Student: Which surface does the binder cover on this target, Mini-ribonuclease 3 from Natranaerobius?

The target: MKAFEKTIEQKTKTGQFSPQSLAYLGDAVYELYVRLQSTATPYNSVSNLHENTVRLVSAPTQAVLLDKIYPKLTKEEQAIVRRGKNAKVHQPPKGVRYYEYRLATGFEALVGYLYLKEREDRIEELLINEVNRELSNEECK

The starting binder, a 67-residue minibinder: QEFSEDEIFEFLKENPEESSRYMREIYRNYGVDFLDSLLRRLADEGAQEVLDNFFDEIDLELFREMQ

The two are predicted to dock like this:
Amino acid sequence: MKAFEKTIEQKTKTGQFSPQSLAYLGDAVYELYVRLQSTATPYNSVSNLHENTVRLVSAPTQAVLLDKIYPKLTKEEQAIVRRGKNAKVHQPPKGVRYYEYRLATGFEALVGYLYLKEREDRIEELLINEVNRELSNEECK
Amino acid sequence: QEFSEDEIFEFLKENPEESSRYMREIYRNYGVDFLDSLLRRLADEGAQEVLDNFFDEIDLELFREMQ
Repeated sequence: MKAFEKTIEQKTKTGQFSPQSLAYLGDAVYELYVRLQSTATPYNSVSNLHENTVRLVSAPTQAVLLDKIYPKLTKEEQAIVRRGKNAKVHQPPKGVRYYEYRLATGFEALVGYLYLKEREDRIEELLINEVNRELSNEECK
Repeated sequence: QEFSEDEIFEFLKENPEESSRYMREIYRNYGVDFLDSLLRRLADEGAQEVLDNFFDEIDLELFREMQ
């Protein structure tokens, strides 16, 4: 752990994280928050926890969340989202529309950026109500 | 008179700075699945300037319309 911590600190200080690296990290960070919120819901079966996680971490849902939070973002945060959307990426997985994949990459880059800047308070401020709303929406398909 | 995906694809490649101008109309005239197929094909062919112009200018507005 110490070697990984030093490498992260050095890159954070120099600003050397690519948008693809930010989105890679943000994918895991966002899923952790989804799993935390899902687990906090009482009387859920393990099957329901899994189904909710798969739905909430999907590119279509992340694109919806990005659209909802976008007006609340600072100019700096919007710039990170734009860098993630415009990163040179390969084809999306099957079943994921290209434009949703690009939007989701922007969303994940923002989450990864905020995490590396130690702004978990900002991640929670932006997303906790939206994630909880999506978890409570039984009509969301 | 409708244009084929091939005709639209070649037009966009030849006119990359026009992509944001036409993507909303492509969606409205041909639908989301056609637009998705077109975007995937542009990515496969490395038409990055076309894609960047689309995602810089209209992407969230168009996404909202598709919902």

Tutor: It covers a target loop around Q91 to R97, the following helix with Y98, Y99, R102 and L103, and a neighbouring helical patch from A63 to Y70. All structures and binding effects here are predicted; none is measured. Each round is compared with the template, the best design so far.

Student: In the first round, are the binder replacements D33E and F63V together predicted to harm or help the complex?

Tutor: Neither; they are roughly neutral, so the template stays. E33 keeps the salt bridge to the target's R97. F63 lies against the target's A63, V64, D67, Y99 and L103, whereas the smaller valine reaches only Y99. The binder's L60 also loses the target's L103, while its Q67 gains the target's V64. The contacts don't explain why so much lost packing costs so little.

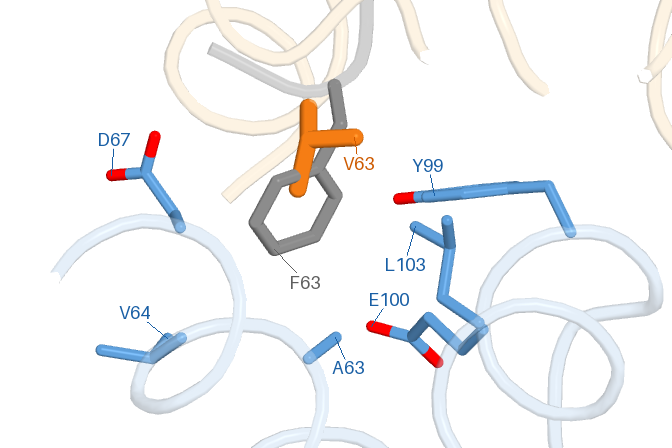
F63V near the target's A63, V64, D67, Y99, E100 and L103, with the old side chain gray, the new one orange and target residues blue. Each close-up shows one of several predicted models, with close polar atoms joined by dashes; the description keeps to bonds found in a majority of the models.

Student: Weaker or stronger in the prediction: the binder with Q48V and R64Y?

Tutor: Weaker, and neither is kept. Q48 rests against the target's K88, and R64 forms a salt bridge with its D67. The variant has no reliable placement on the target. Tyrosine cannot supply that positive charge, a plausible cost, but either replacement could be responsible.

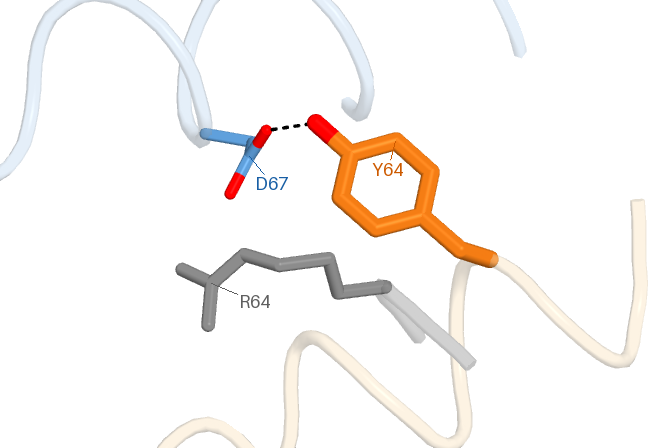
R64Y beside the target's D67.

Student: Evaluate F55Y with D56N: is the modelled binder better, worse or equivalent?

Tutor: Worse, so the template stands. F55, in a binder loop, nestles against the target's Y98, Y99 and R102, while D56 only grazes its R82 and N86. The variant's position is too uncertain to read new contacts. A hydroxyl may fit poorly among those side chains, or the negative charge near R82 may be missed.

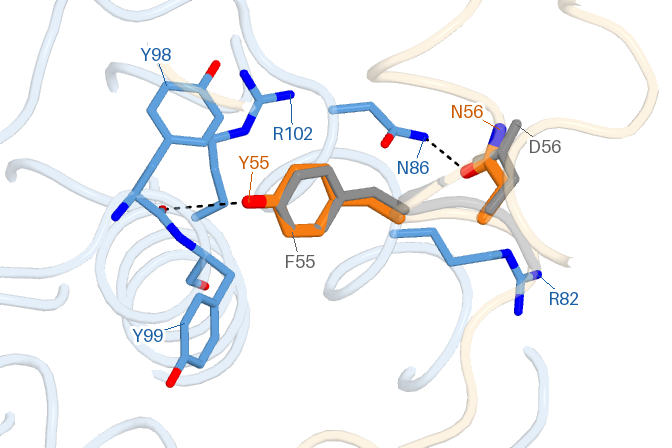
F55Y and D56N with the target's R82, N86, Y98, Y99 and R102.

Student: True or false: D36L is expected to cost the binder some binding.

Tutor: True, predicted binding falls sharply, and we keep aspartate. From the binder's third helix, D36 touches the target's R97 and hydrogen-bonds to the backbone of Y98. With leucine, no dependable binding arrangement emerges. Leucine is similar in size but cannot accept a hydrogen bond, so it probably leaves that backbone without a partner.

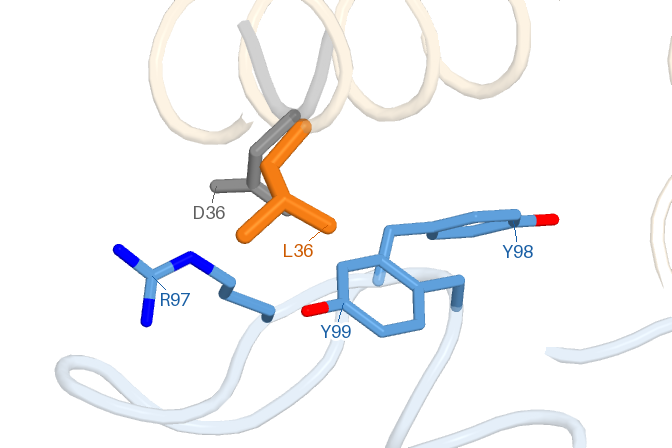
D36L, laid onto the earlier design's pose, with the target's R97, Y98 and Y99.

Student: Are A43H and D52V together harmful or helpful to the modelled complex?

Tutor: Helpful, and both enter the template. A43 touches only the target's Y98. Histidine, a ring with polar nitrogens, lies against Q91 and Y98 and hydrogen-bonds to Y98 and the backbone of V89. V52 gives up aspartate's salt bridge to the target's R102 and rests on N86.

Elsewhere, the binder's R40 gains contact with Y98 and a hydrogen bond to the P92 backbone, and its D56 pairs with R82. The richer network around the target loop may explain the gain, though neither replacement can be credited alone.

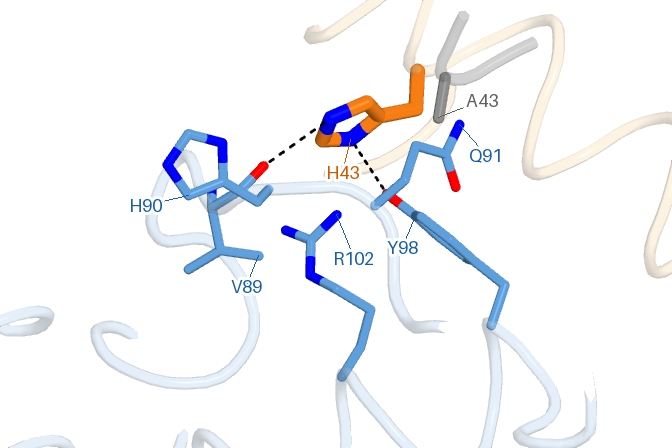
A43H among the target's V89, H90, Q91, Y98 and R102.

Student: With I58G, is predicted binding weaker or stronger?

Tutor: Stronger, so G58 is carried forward. Neither residue makes lasting contact with the target, so contacts don't explain it. Position 58 lies in the loop before the binder's last helix, where glycine might allow a more comfortable turn.

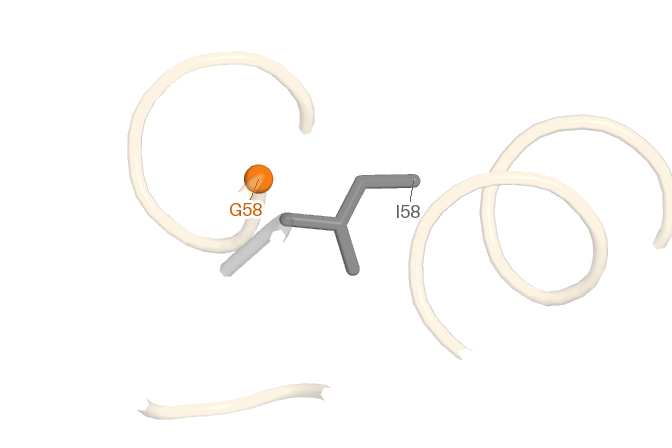
I58G, with no target residue close enough to draw.

Student: How does S20R come out in the prediction: better, worse or equivalent?

Tutor: Better, and it joins the template. Position 20, in the binder's second helix, has no stable target contact before or after. Elsewhere, F63 picks up the target's E100 and loses a backbone hydrogen bond to Y99. That exchange doesn't clearly account for the gain, which is presumably indirect.

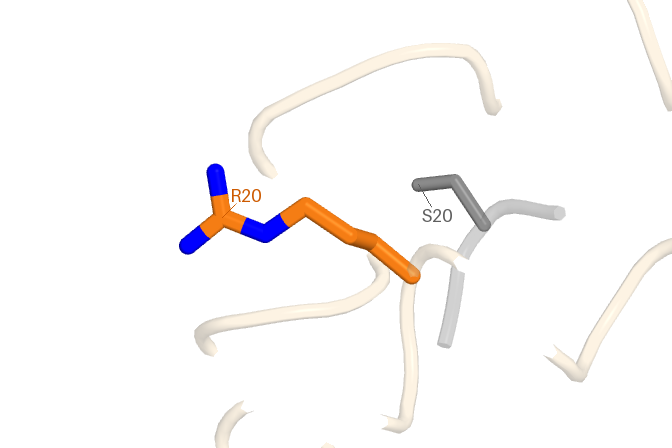
S20R, with no target residue within drawing range.

Student: True or false: V50P with F54I would reduce predicted binding.

Tutor: True, and by a lot, so the pair is dropped. Both sit in the binder's fourth helix. Position 50 doesn't engage the target either way, while I54 loses the contact F54 has with the target's Y99. The binder's R40 also loses its hydrogen bond to the P93 backbone. Proline can disrupt a helix, but this round alone cannot separate that from the missing ring.

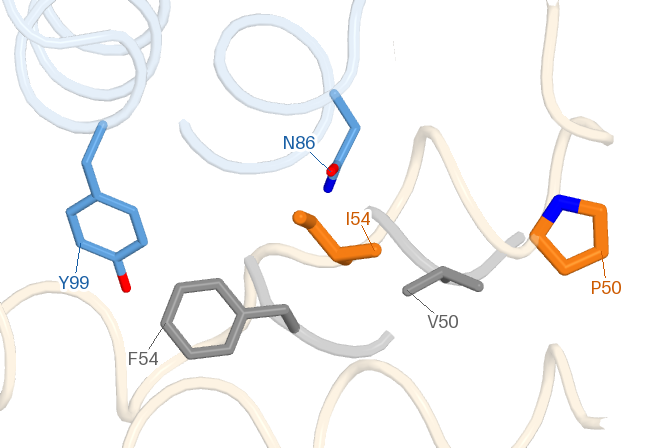
V50P and F54I with the target's N86 and Y99.

Student: Do L60F and F63L together harm or help the predicted complex?

Tutor: They harm it, and the template is unchanged. F60 keeps leucine's contacts with the target's L66, D67 and Y70 but loses L103. The binder's L63 keeps the target's A63, Y99 and L103 but loses V64 and E100. The binder's E57 gains a salt bridge to R82, while D59 loses one to K85 and R40 loses the P93 backbone. Swapping these hydrophobic shapes seems to loosen the fit, though valine's earlier showing cautions against blaming the smaller residue at 63.

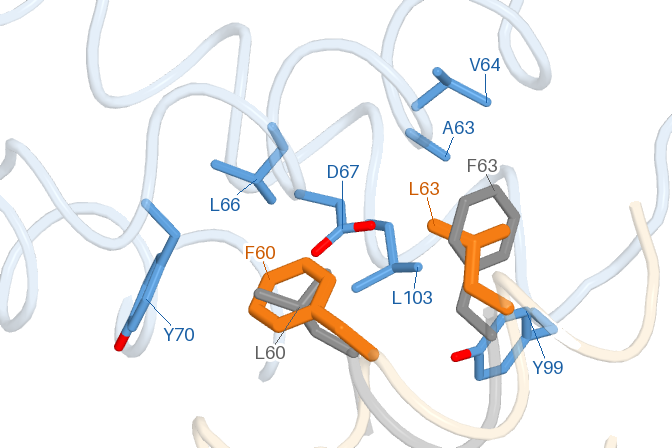
L60F and F63L with the target's A63, V64, L66, D67, Y70, Y99 and L103.

Student: Weaker or stronger, as modelled: the binder with F54I alone?

Tutor: Stronger, and I54 goes into the template. Isoleucine merely brushes the target's Y99, where phenylalanine sits against it, so the contacts don't explain the improvement. Since the same replacement fares badly alongside V50P on the same template, proline is the likely cause of that earlier loss.

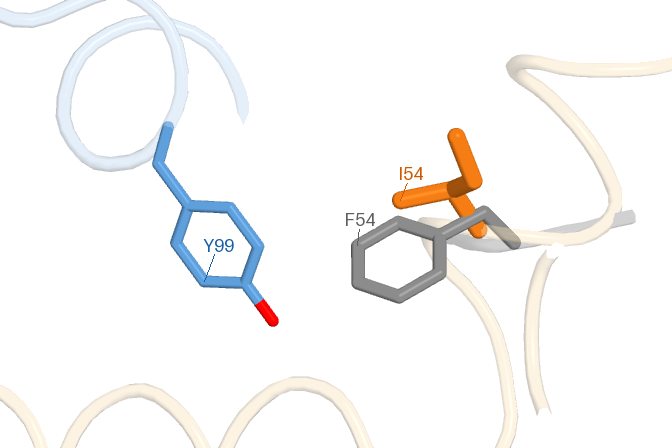
F54I beside the target's Y99.

Student: Evaluate L62R: is the computed result better, worse or equivalent?

Tutor: Much worse, so leucine stays. L62, in the binder's last helix, leans on the target's Y99, which arginine hardly reaches. The binder's D56 and D59 gain contacts with the target's K85, and E57 a salt bridge with R82, without making up the loss. The Y99 ring appears to prefer a nonpolar neighbour here.

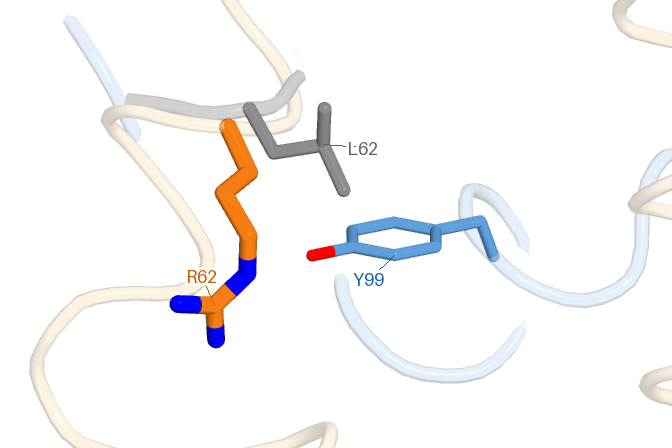
L62R next to the target's Y99.

Student: True or false: D44N is predicted to give up some binding.

Tutor: False; predicted binding is about the same, and the template keeps D44. Both aspartate and asparagine hydrogen-bond to the target's Q91. Glutamine is uncharged, so a neutral amide of the same length can apparently serve as well as the acid.

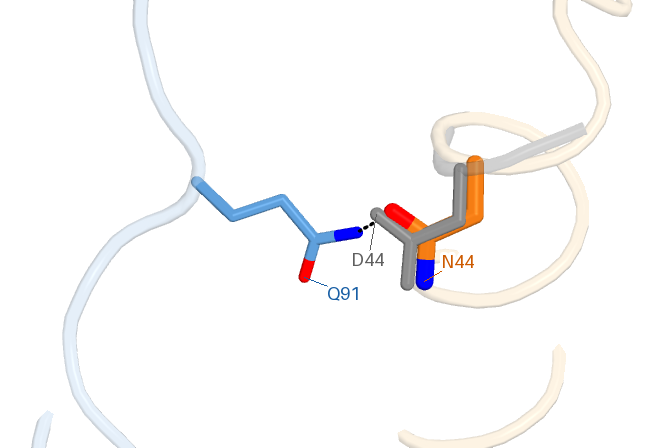
D44N beside the target's Q91.

Student: Is R40F expected to be harmful or helpful to the complex?

Tutor: Very harmful, and it is set aside. R40 lies along the target's Q91 and Y98, hydrogen-bonding to Q91 and to the backbone at P92, P93 and V96. With phenylalanine, the binder has no trustworthy placement. Arginine's long, flexible side chain suits a loop offering backbone oxygens, and a phenyl ring has no hydrogen bonds to donate to them.

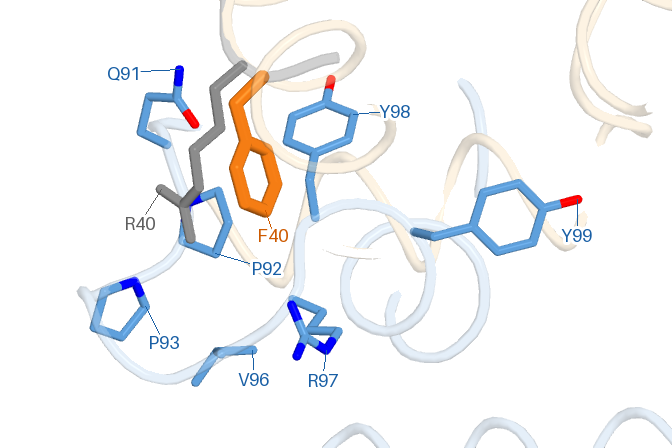
R40F, laid onto the earlier design's pose, with the target's Q91, P92, P93, V96, R97, Y98 and Y99.

Student: With D59E and M66R, is the modelled binding weaker or stronger?

Tutor: Far weaker, so neither is adopted. D59 makes a salt bridge with the target's K85 and a backbone hydrogen bond with Y99, and M66 rests against Y99. The variant's docking is too uncertain to give new contacts. Glutamate's extra length may upset the geometry, or arginine may be unwelcome near Y99, as it seems to be at binder position 62.

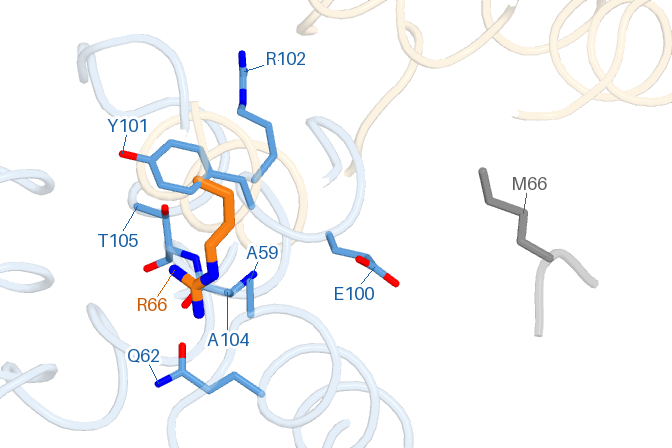
M66R, laid onto the earlier design's pose, with the target's A59, Q62, E100, Y101, R102, A104 and T105.

Student: Is L51Q predicted to make a better, worse or equivalent binder?

Tutor: A worse one, and L51 remains. In this template, leucine only skims the target's N86, Y98 and R102. Glutamine adds hydrogen bonds to Y98 and R102, and the binder's D59 gains contact with L103. Yet new hydrogen bonds need not be a net gain: a polar group must shed water to form them, and leucine may also support the binder's own packing.

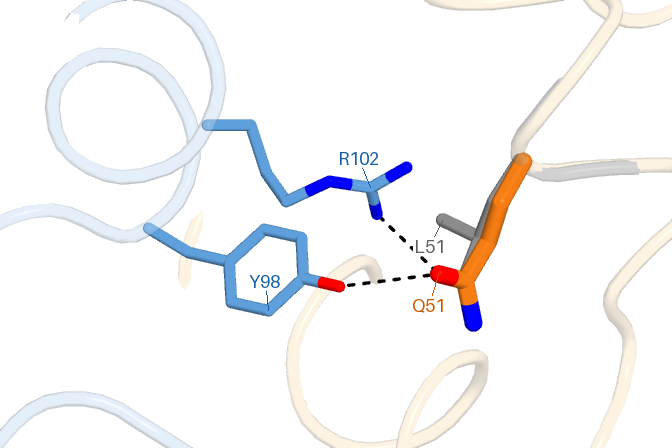
L51Q with the target's Y98 and R102.

Student: True or false: F63W would take away some predicted binding.

Tutor: True, a great deal, so F63 is retained. Phenylalanine fits among the target's A63, V64, Y99, E100 and L103. With tryptophan, the binder adopts a different pose, and W63 meets only Y98. The larger ring system probably doesn't fit the original site.

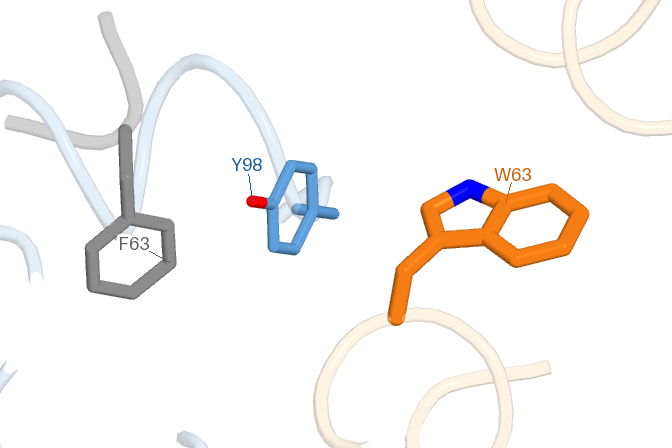
F63W with the target's Y98, the old binder laid onto the new pose.

Student: Which design is best overall?

Tutor: The one carrying S20R, A43H, D52V, F54I and I58G. It is predicted to bind far better than the start, with a confidently modelled interface.

Its sequence: QEFSEDEIFEFLKENPEESRRYMREIYRNYGVDFLDSLLRRLHDEGAQEVLVNIFDEGDLELFREMQ

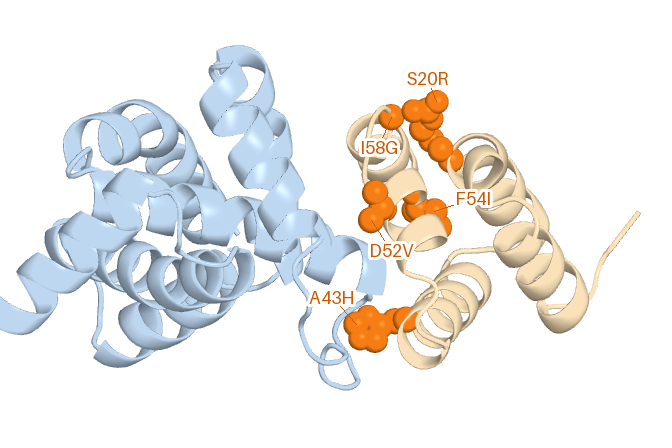
The whole final complex, target pale blue and binder pale orange, with side chains that differ from the start as orange spheres.

Student: What does this target want from a binder?

Tutor: Along the target's V89 to Y98 stretch, the predictions favor polar partners, especially for the backbone: aspartate at binder position 36 and arginine at 40. Histidine at 43 is favored in combination with valine at 52, and position 44 accepts an acid or an amide.

Around the target's Y98, Y99 and L103, they favor fitted hydrophobic side chains, most clearly leucine at 62 and nothing as bulky as tryptophan at 63. The binder's L39, F55, L60, F63 and M66 complete that surface, although their individual worth is less certain. The best design also pairs its D33, D56, D59 and R64 with the target's R97, R82, K85 and D67, respectively. Away from close contact, R20, I54 and G58 are favored for reasons that remain unclear.

The predictions argue against hydrophobic replacements at 36 and 40, arginine at 62, glutamine at 51, tryptophan at 63 and, by inference, proline in the helix at 50.